The starting design was a 78-residue helical minibinder against a TlpA family protein disulfide reductase from Bacillaceae.

Target sequence: MISMTVISFTDTDESANNAEQDSSEGAGIVPPGETGIEEGKVAPDFEVETLSGDTFRLSDLRGRKVIMNFWASWCGPCKEEMPEMQAFYEDYGDQVEVVAVNLTGNDSSIEDVREYIDQNGYTYPVPLDKDSEIQDQYSIYNIPTTYFIGTDGKVQEPPKLGPMDYDYMVDMMEKLT

Starting binder sequence: QLLEYVREKMKLIKREADKMPEDWGDNFIRFNIEQLVRKKGFSKKIIDKVKKLFDEYQGDYINNFEEILEKVIEILKQ

A model of the two together, with the target as the first chain:
Amino acid sequence: MISMTVISFTDTDESANNAEQDSSEGAGIVPPGETGIEEGKVAPDFEVETLSGDTFRLSDLRGRKVIMNFWASWCGPCKEEMPEMQAFYEDYGDQVEVVAVNLTGNDSSIEDVREYIDQNGYTYPVPLDKDSEIQDQYSIYNIPTTYFIGTDGKVQEPPKLGPMDYDYMVDMMEKLT
Amino acid sequence: QLLEYVREKMKLIKREADKMPEDWGDNFIRFNIEQLVRKKGFSKKIIDKVKKLFDEYQGDYINNFEEILEKVIEILKQ
Repeated sequence: MISMTVISFTDTDESANNAEQDSSEGAGIVPPGETGIEEGKVAPDFEVETLSGDTFRLSDLRGRKVIMNFWASWCGPCKEEMPEMQAFYEDYGDQVEVVAVNLTGNDSSIEDVREYIDQNGYTYPVPLDKDSEIQDQYSIYNIPTTYFIGTDGKVQEPPKLGPMDYDYMVDMMEKLT
Repeated sequence: QLLEYVREKMKLIKREADKMPEDWGDNFIRFNIEQLVRKKGFSKKIIDKVKKLFDEYQGDYINNFEEILEKVIEILKQ
């Protein structure tokens, strides 16, 4: 009940004809490489500027495990977990990419984001979702939320809703392939 | 019509947030109200005023919701 009306702000016009539906009978197999946020799907790609001015593209990280966190500078629980993410990144950043996607379209300002990152000395990349397109692609409806992407670019574990600690990230890194 | 729609959606957002742990509920309120305002096509100037309004409450959105609701509606009238 909770998820259906609160997060949907678009009018859904279903004036569709009674035309028959085509379905893939008998196989039941989802084609390989299908994009989505469900386990087993290739995570939706994106290319954006990072806080440091570099270009970040998710598909460039193929071959690397990815822990991809969604946050905003006003989010208390996000800020509670980010030192844990930094400690993890310092210990395991050569084995796993830690990516802190800032939901810039839902944040106060880029200046606030930069000030927070700089004051705390965080070194993981911070892609900027200025248009909220990444937020929409990943169906983010609260923060923090973290996705876990394997070396094949697929979502391999359920997303984490709420803050993570260091041990949780280690466990998830070990599960990813 | 639009402002009444936004008011009712804000009340729905609050009701859902009340079912959550307080920190998660506060985040839910701000995140979804800002997204609501953006998706309804309000200007960047208006959206920025809503963001500044939320900043003034320093994360305490559940306890101040009725005040926030009325102030958001006043901002959107501009």

The binder lay with its second helix across the target, running from target W74 and P77, past the I140–I143 loop, to F9 and D136. Its first helix touched target V6, and its third reached the target's G105–S108 segment. Every structure and binding outcome here was computed, and none was measured.

## Design 1: R30A

The R30A variant showed greatly reduced predicted binding compared with the start. Binder R30, in helix 2, had rested against target W74 and hydrogen-bonded to S108. Alanine is too short to do either, which may explain why the variant could not be placed reliably. The start remained the working design.

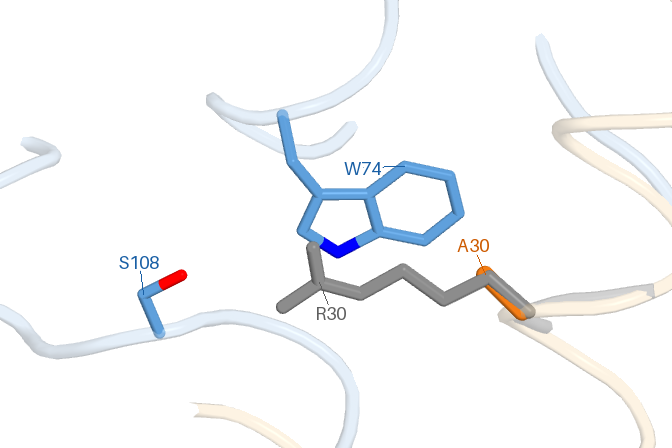
R30A laid onto the earlier pose near target W74 and S108, with the old side chain gray, the new one orange and target residues blue. In every panel, a dashed line is a polar contact in that particular model; the text follows the consensus of the predictions, so the two can differ.

## Design 2: L12V, L36I, K39H

In the L12V/L36I/K39H variant, the modelled interaction was much weakened. Binder L12 had no consistent contact, but L36 had leaned on target F9 and K39 had formed a salt bridge with target D136. No convincing complex emerged. Losing the bridge is a plausible cause, though this design did not separate the mutations, and all were dropped.

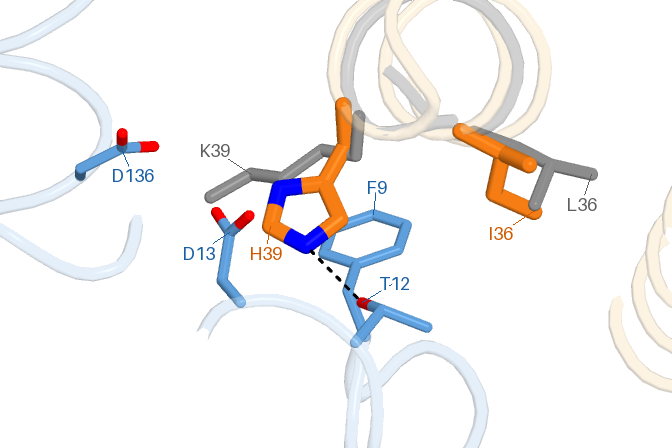
K39H and L36I with target F9, T12, D13 and D136.

## Design 3: E34V

The E34V variant was predicted to bind far more tightly than the working design. In helix 2, E34 had only grazed target N106 and D107. Valine settled against N106, as did binder K51. Replacing a negative charge near the acidic D107 with a compact nonpolar group probably helped. E34V was carried forward.

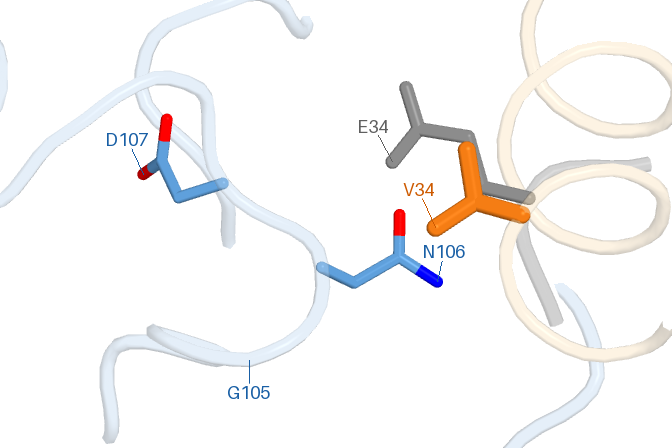
E34V with target G105, N106 and D107.

## Design 4: R38H

The R38H variant showed reduced binding in the prediction and was set aside. In the working design, R38 of helix 2 lay against target S132 and formed a salt bridge with D136. Histidine, shorter and mostly uncharged, merely brushed target G105. A new contact between binder I13 and target I7 apparently did not compensate.

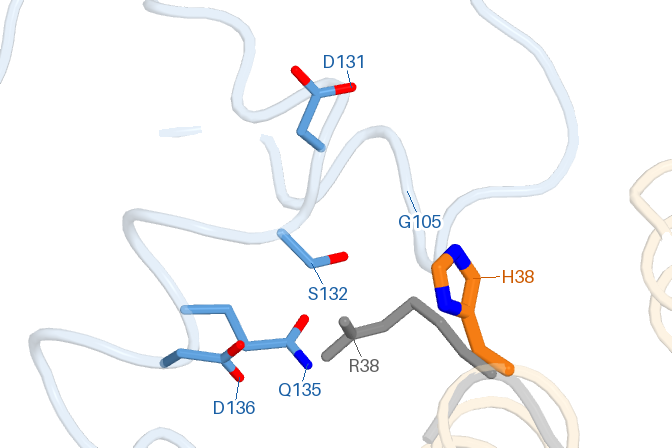
R38H with target G105, S132, Q135 and D136.

## Design 5: Q35I, R38M, K51E

With Q35I, R38M and K51E, the computed interaction was sharply weakened, and none was kept. Binder Q35 had hydrogen-bonded to target Q135, R38 had paired with target D136, and K51 in helix 3 had bonded to the backbone of target G105 and D107. The variant had no dependable pose. The mutations removed those donors and put an acid near D107, any of which could have contributed.

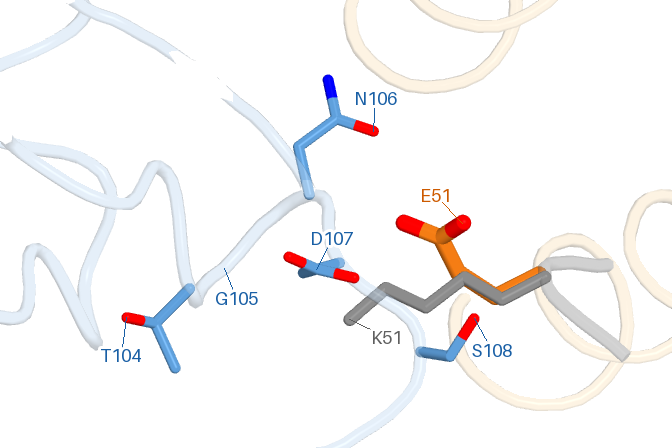
K51E with the target segment from T104 to S108.

## Design 6: N32S

The N32S variant was expected to bind much less tightly than the working design and was dropped. Midway along helix 2, N32 had touched target I7 and hydrogen-bonded to the backbone of Y141. The shorter serine hardly reached Y141. Bonds from binder R30 to target S108 and binder K51 to target G105 also disappeared, suggesting that asparagine helped seat the wider interface.

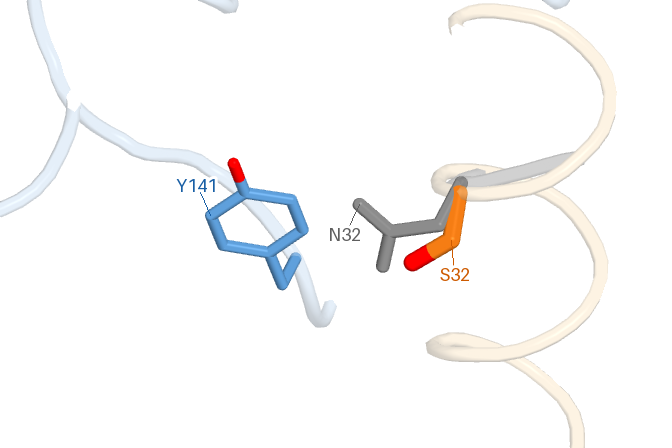
N32S beside target Y141, with the old binder laid onto the new pose.

## Design 7: K9W, L12I, R30F

The K9W/L12I/R30F variant showed far lower predicted binding and was not retained. In helix 1, K9 had skimmed target S8 and F9, while L12 had no regular partner. Phenylalanine at binder position 30 might still meet target W74 but cannot hydrogen-bond to S108. That reading fits R30A, although the accompanying mutations and an uncertain pose left the cause open.

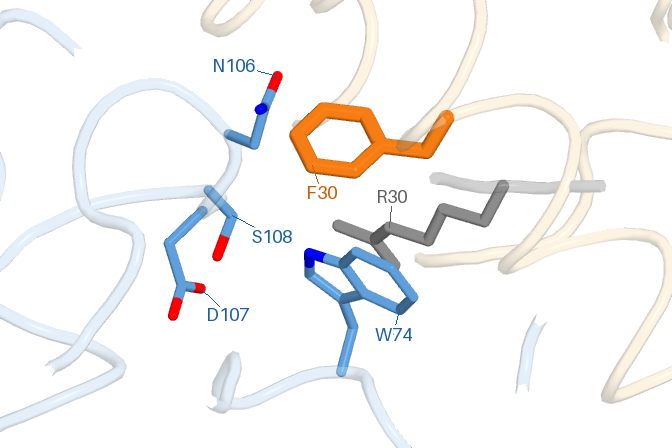
R30F with target W74, N106, D107 and S108.

## Design 8: N27A

In the N27A variant, the modelled interaction was strengthened. Early in helix 2, N27 had contacted target W74 and hydrogen-bonded to the backbone of I143, whereas alanine sat against P77. Binder W24 also left target N142 and I143 for P77 and P163. Nonpolar contact with these prolines may have outweighed the lost hydrogen bonds. N27A joined E34V in the working design.

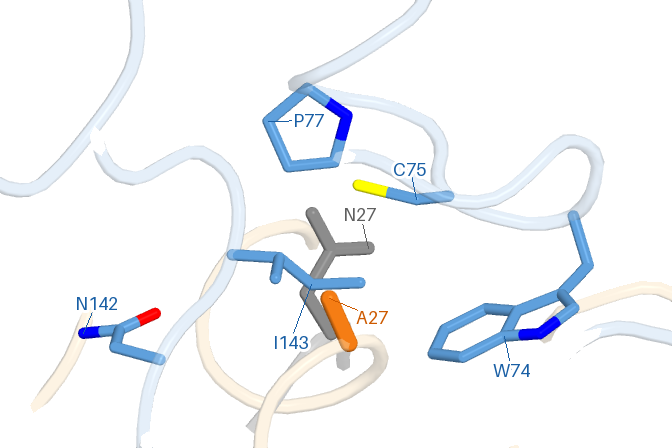
N27A with target W74, C75, P77, N142 and I143.

## Design 9: Q1S, P21S, W24M

The Q1S/P21S/W24M variant was computed to bind more tightly than the working design. Neither serine, both in binder loops, held a target contact, and P21 had only brushed target I2. In helix 2, M24 kept tryptophan's contacts with target P77 and G162 but lost I2 and P163, while binder F28 gained target Y141. The contacts did not clearly explain the gain or single out a mutation. All three were carried forward.

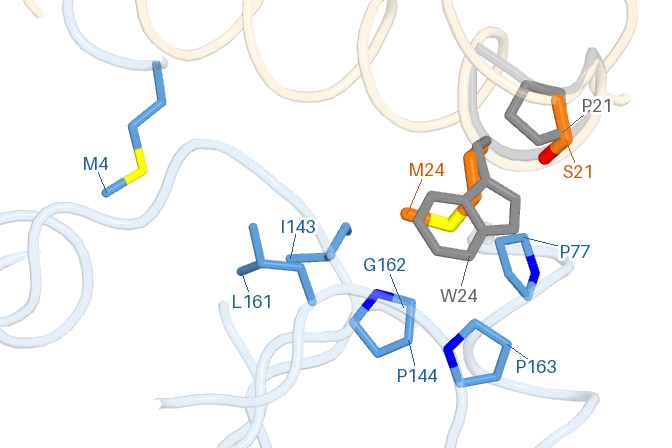
W24M and P21S with target M4, P77, I143, G162 and P163.

## Design 10: K39M

The K39M variant showed a large drop in predicted binding and was discarded. Late in helix 2, K39 had lain against target F9 and formed a salt bridge with D136. Methionine offers similar length without the charge, and the variant found no reliable pose. As with the design containing K39H, the likely loss was the charge pair.

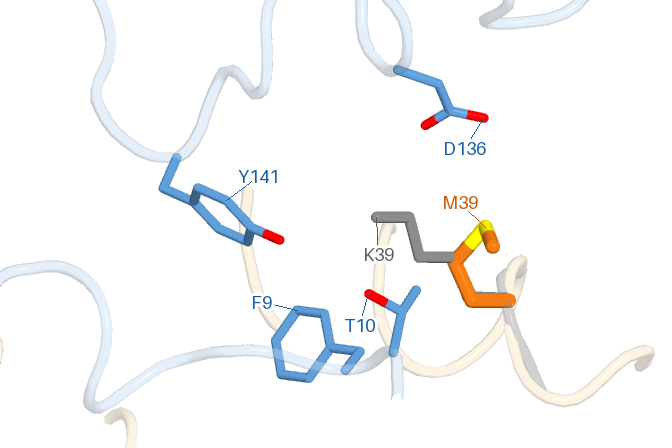
K39M laid onto the earlier pose, with target F9, T10, D136 and Y141.

## Design 11: R38F

In the R38F variant, the predicted interaction was greatly weakened, so R38 stayed. Its hydrogen bond to target S132 and bridge to D136 gave way to ring contact with Y141. The binder shifted, taking its D23 and M24 off target P77. The new packing seemed a poor substitute for the polar anchor.

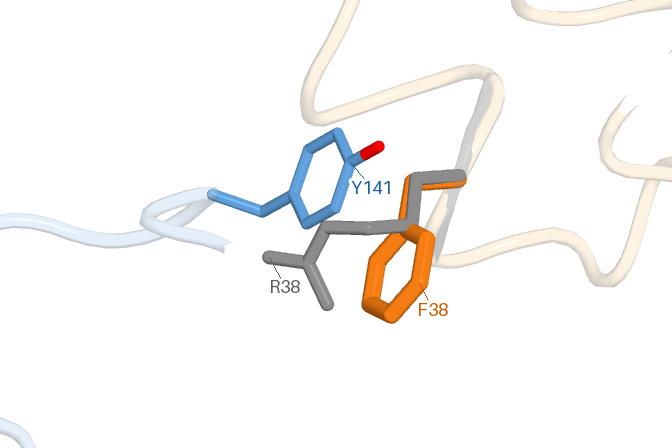
R38F beside target Y141, with the old binder laid onto the new pose.

## Design 12: Q35R

The Q35R variant was predicted to bind about as tightly as the working design. Binder Q35 had touched target F9 and hydrogen-bonded to Q135 and the I140 backbone. Arginine instead lay against and bonded to target Y141, while binder E16 and F28 picked up F9. The exchange appeared roughly even, and Q35 was kept.

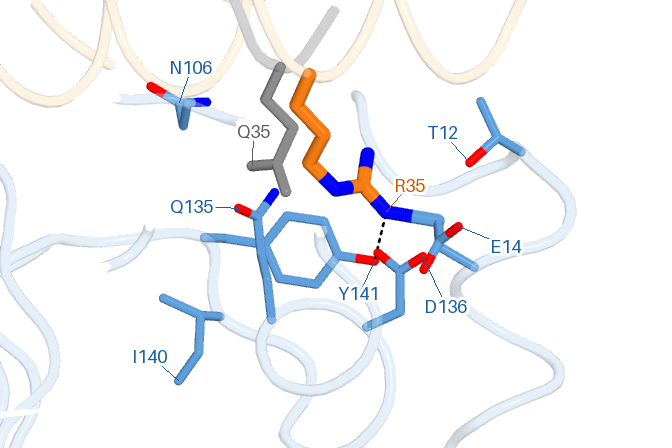
Q35R with target Q135, D136, I140 and Y141.

## Design 13: F31L

The F31L variant showed essentially unchanged binding in the model. At the centre of helix 2, F31 sat among target W74, L103, N106, Q135, I140, Y141 and I143. Leucine lost L103 and Q135, added N142 and preserved the backbone hydrogen bond to N106. An aromatic ring therefore seemed dispensable, though the working design retained F31.

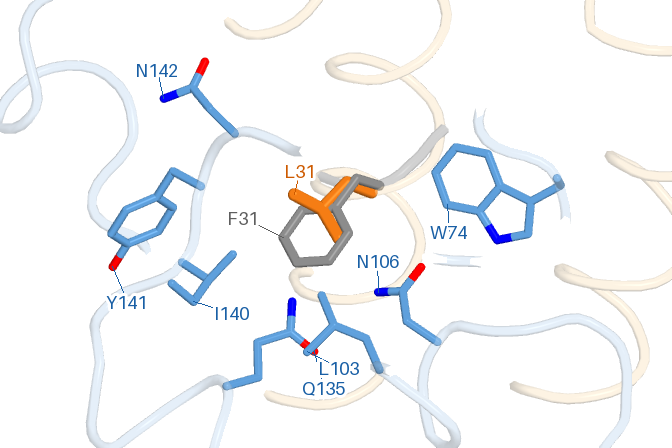
F31L with target W74, L103, N106, Q135, I140, Y141 and N142.

## Design 14: F31R

In the F31R variant, the computed interaction was severely weakened, and the mutation was dropped. No trustworthy pose was found. The largely nonpolar target pocket had accepted phenylalanine and leucine, but burying a charge among W74, L103 and I143 was probably too costly.

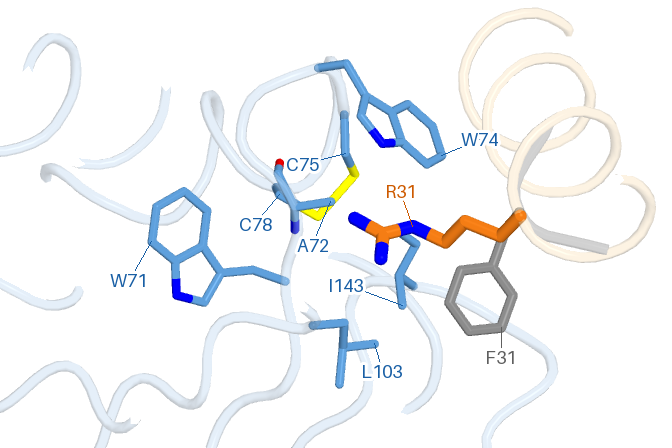
F31R laid onto the earlier pose, with target W71, W74, C75, L103 and I143.

## Design 15: R38Y

The R38Y variant was expected to bind far less tightly than the working design and was not adopted. Like phenylalanine, tyrosine met target Y141 in place of S132 and D136, and the binder moved. Binder D23 lost target P77, and Q35 lost its bond to target I140. All three ring replacements presumably lacked arginine's reach and dependable charge.

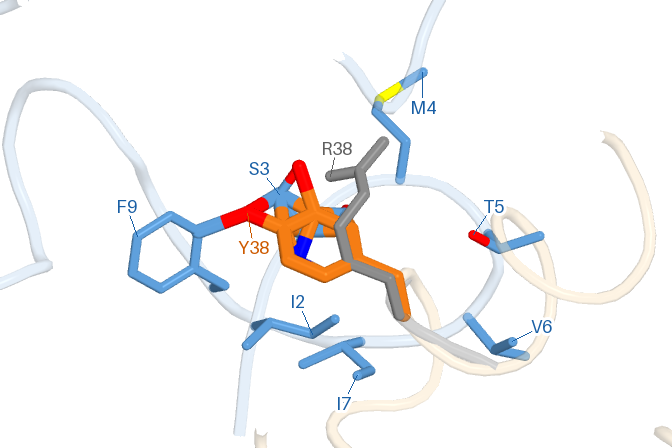
R38Y with target I2, M4, V6, I7 and F9, the old binder laid onto the new pose.

## The best design and the target's preferences

The best of the series was design 9, carrying Q1S, P21S, W24M, N27A and E34V. Its interface was confidently modelled, and its predicted binding was far better than the start's.

Final binder sequence: SLLEYVREKMKLIKREADKMSEDMGDAFIRFNIVQLVRKKGFSKKIIDKVKKLFDEYQGDYINNFEEILEKVIEILKQ

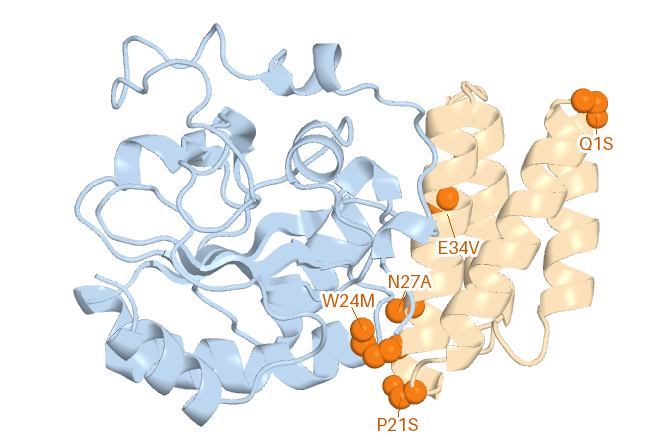
The final complex, with the target pale blue, the binder pale orange and side chains that differ from the start as orange spheres.

The predictions favor a helix with a hydrophobic centre and polar anchors on either side. Binder position 31 suits phenylalanine or leucine. Around it, the preferred residues are R30 for target W74 and S108, N32 for the target Y141 backbone, and the long, positive R38 and K39 for target D136. Position 35 accepts glutamine or arginine. Binder K51 supplies bonds to the target backbone, though it was never changed alone.

Small nonpolar side chains are favored at binder position 27, against target P77, and at 34, against target N106. Methionine at 24 is supported only in combination. The predictions argue against arginine at 31, glutamate at 34, shortened side chains at 30 or 32, rings at 38 and loss of the charge at 39.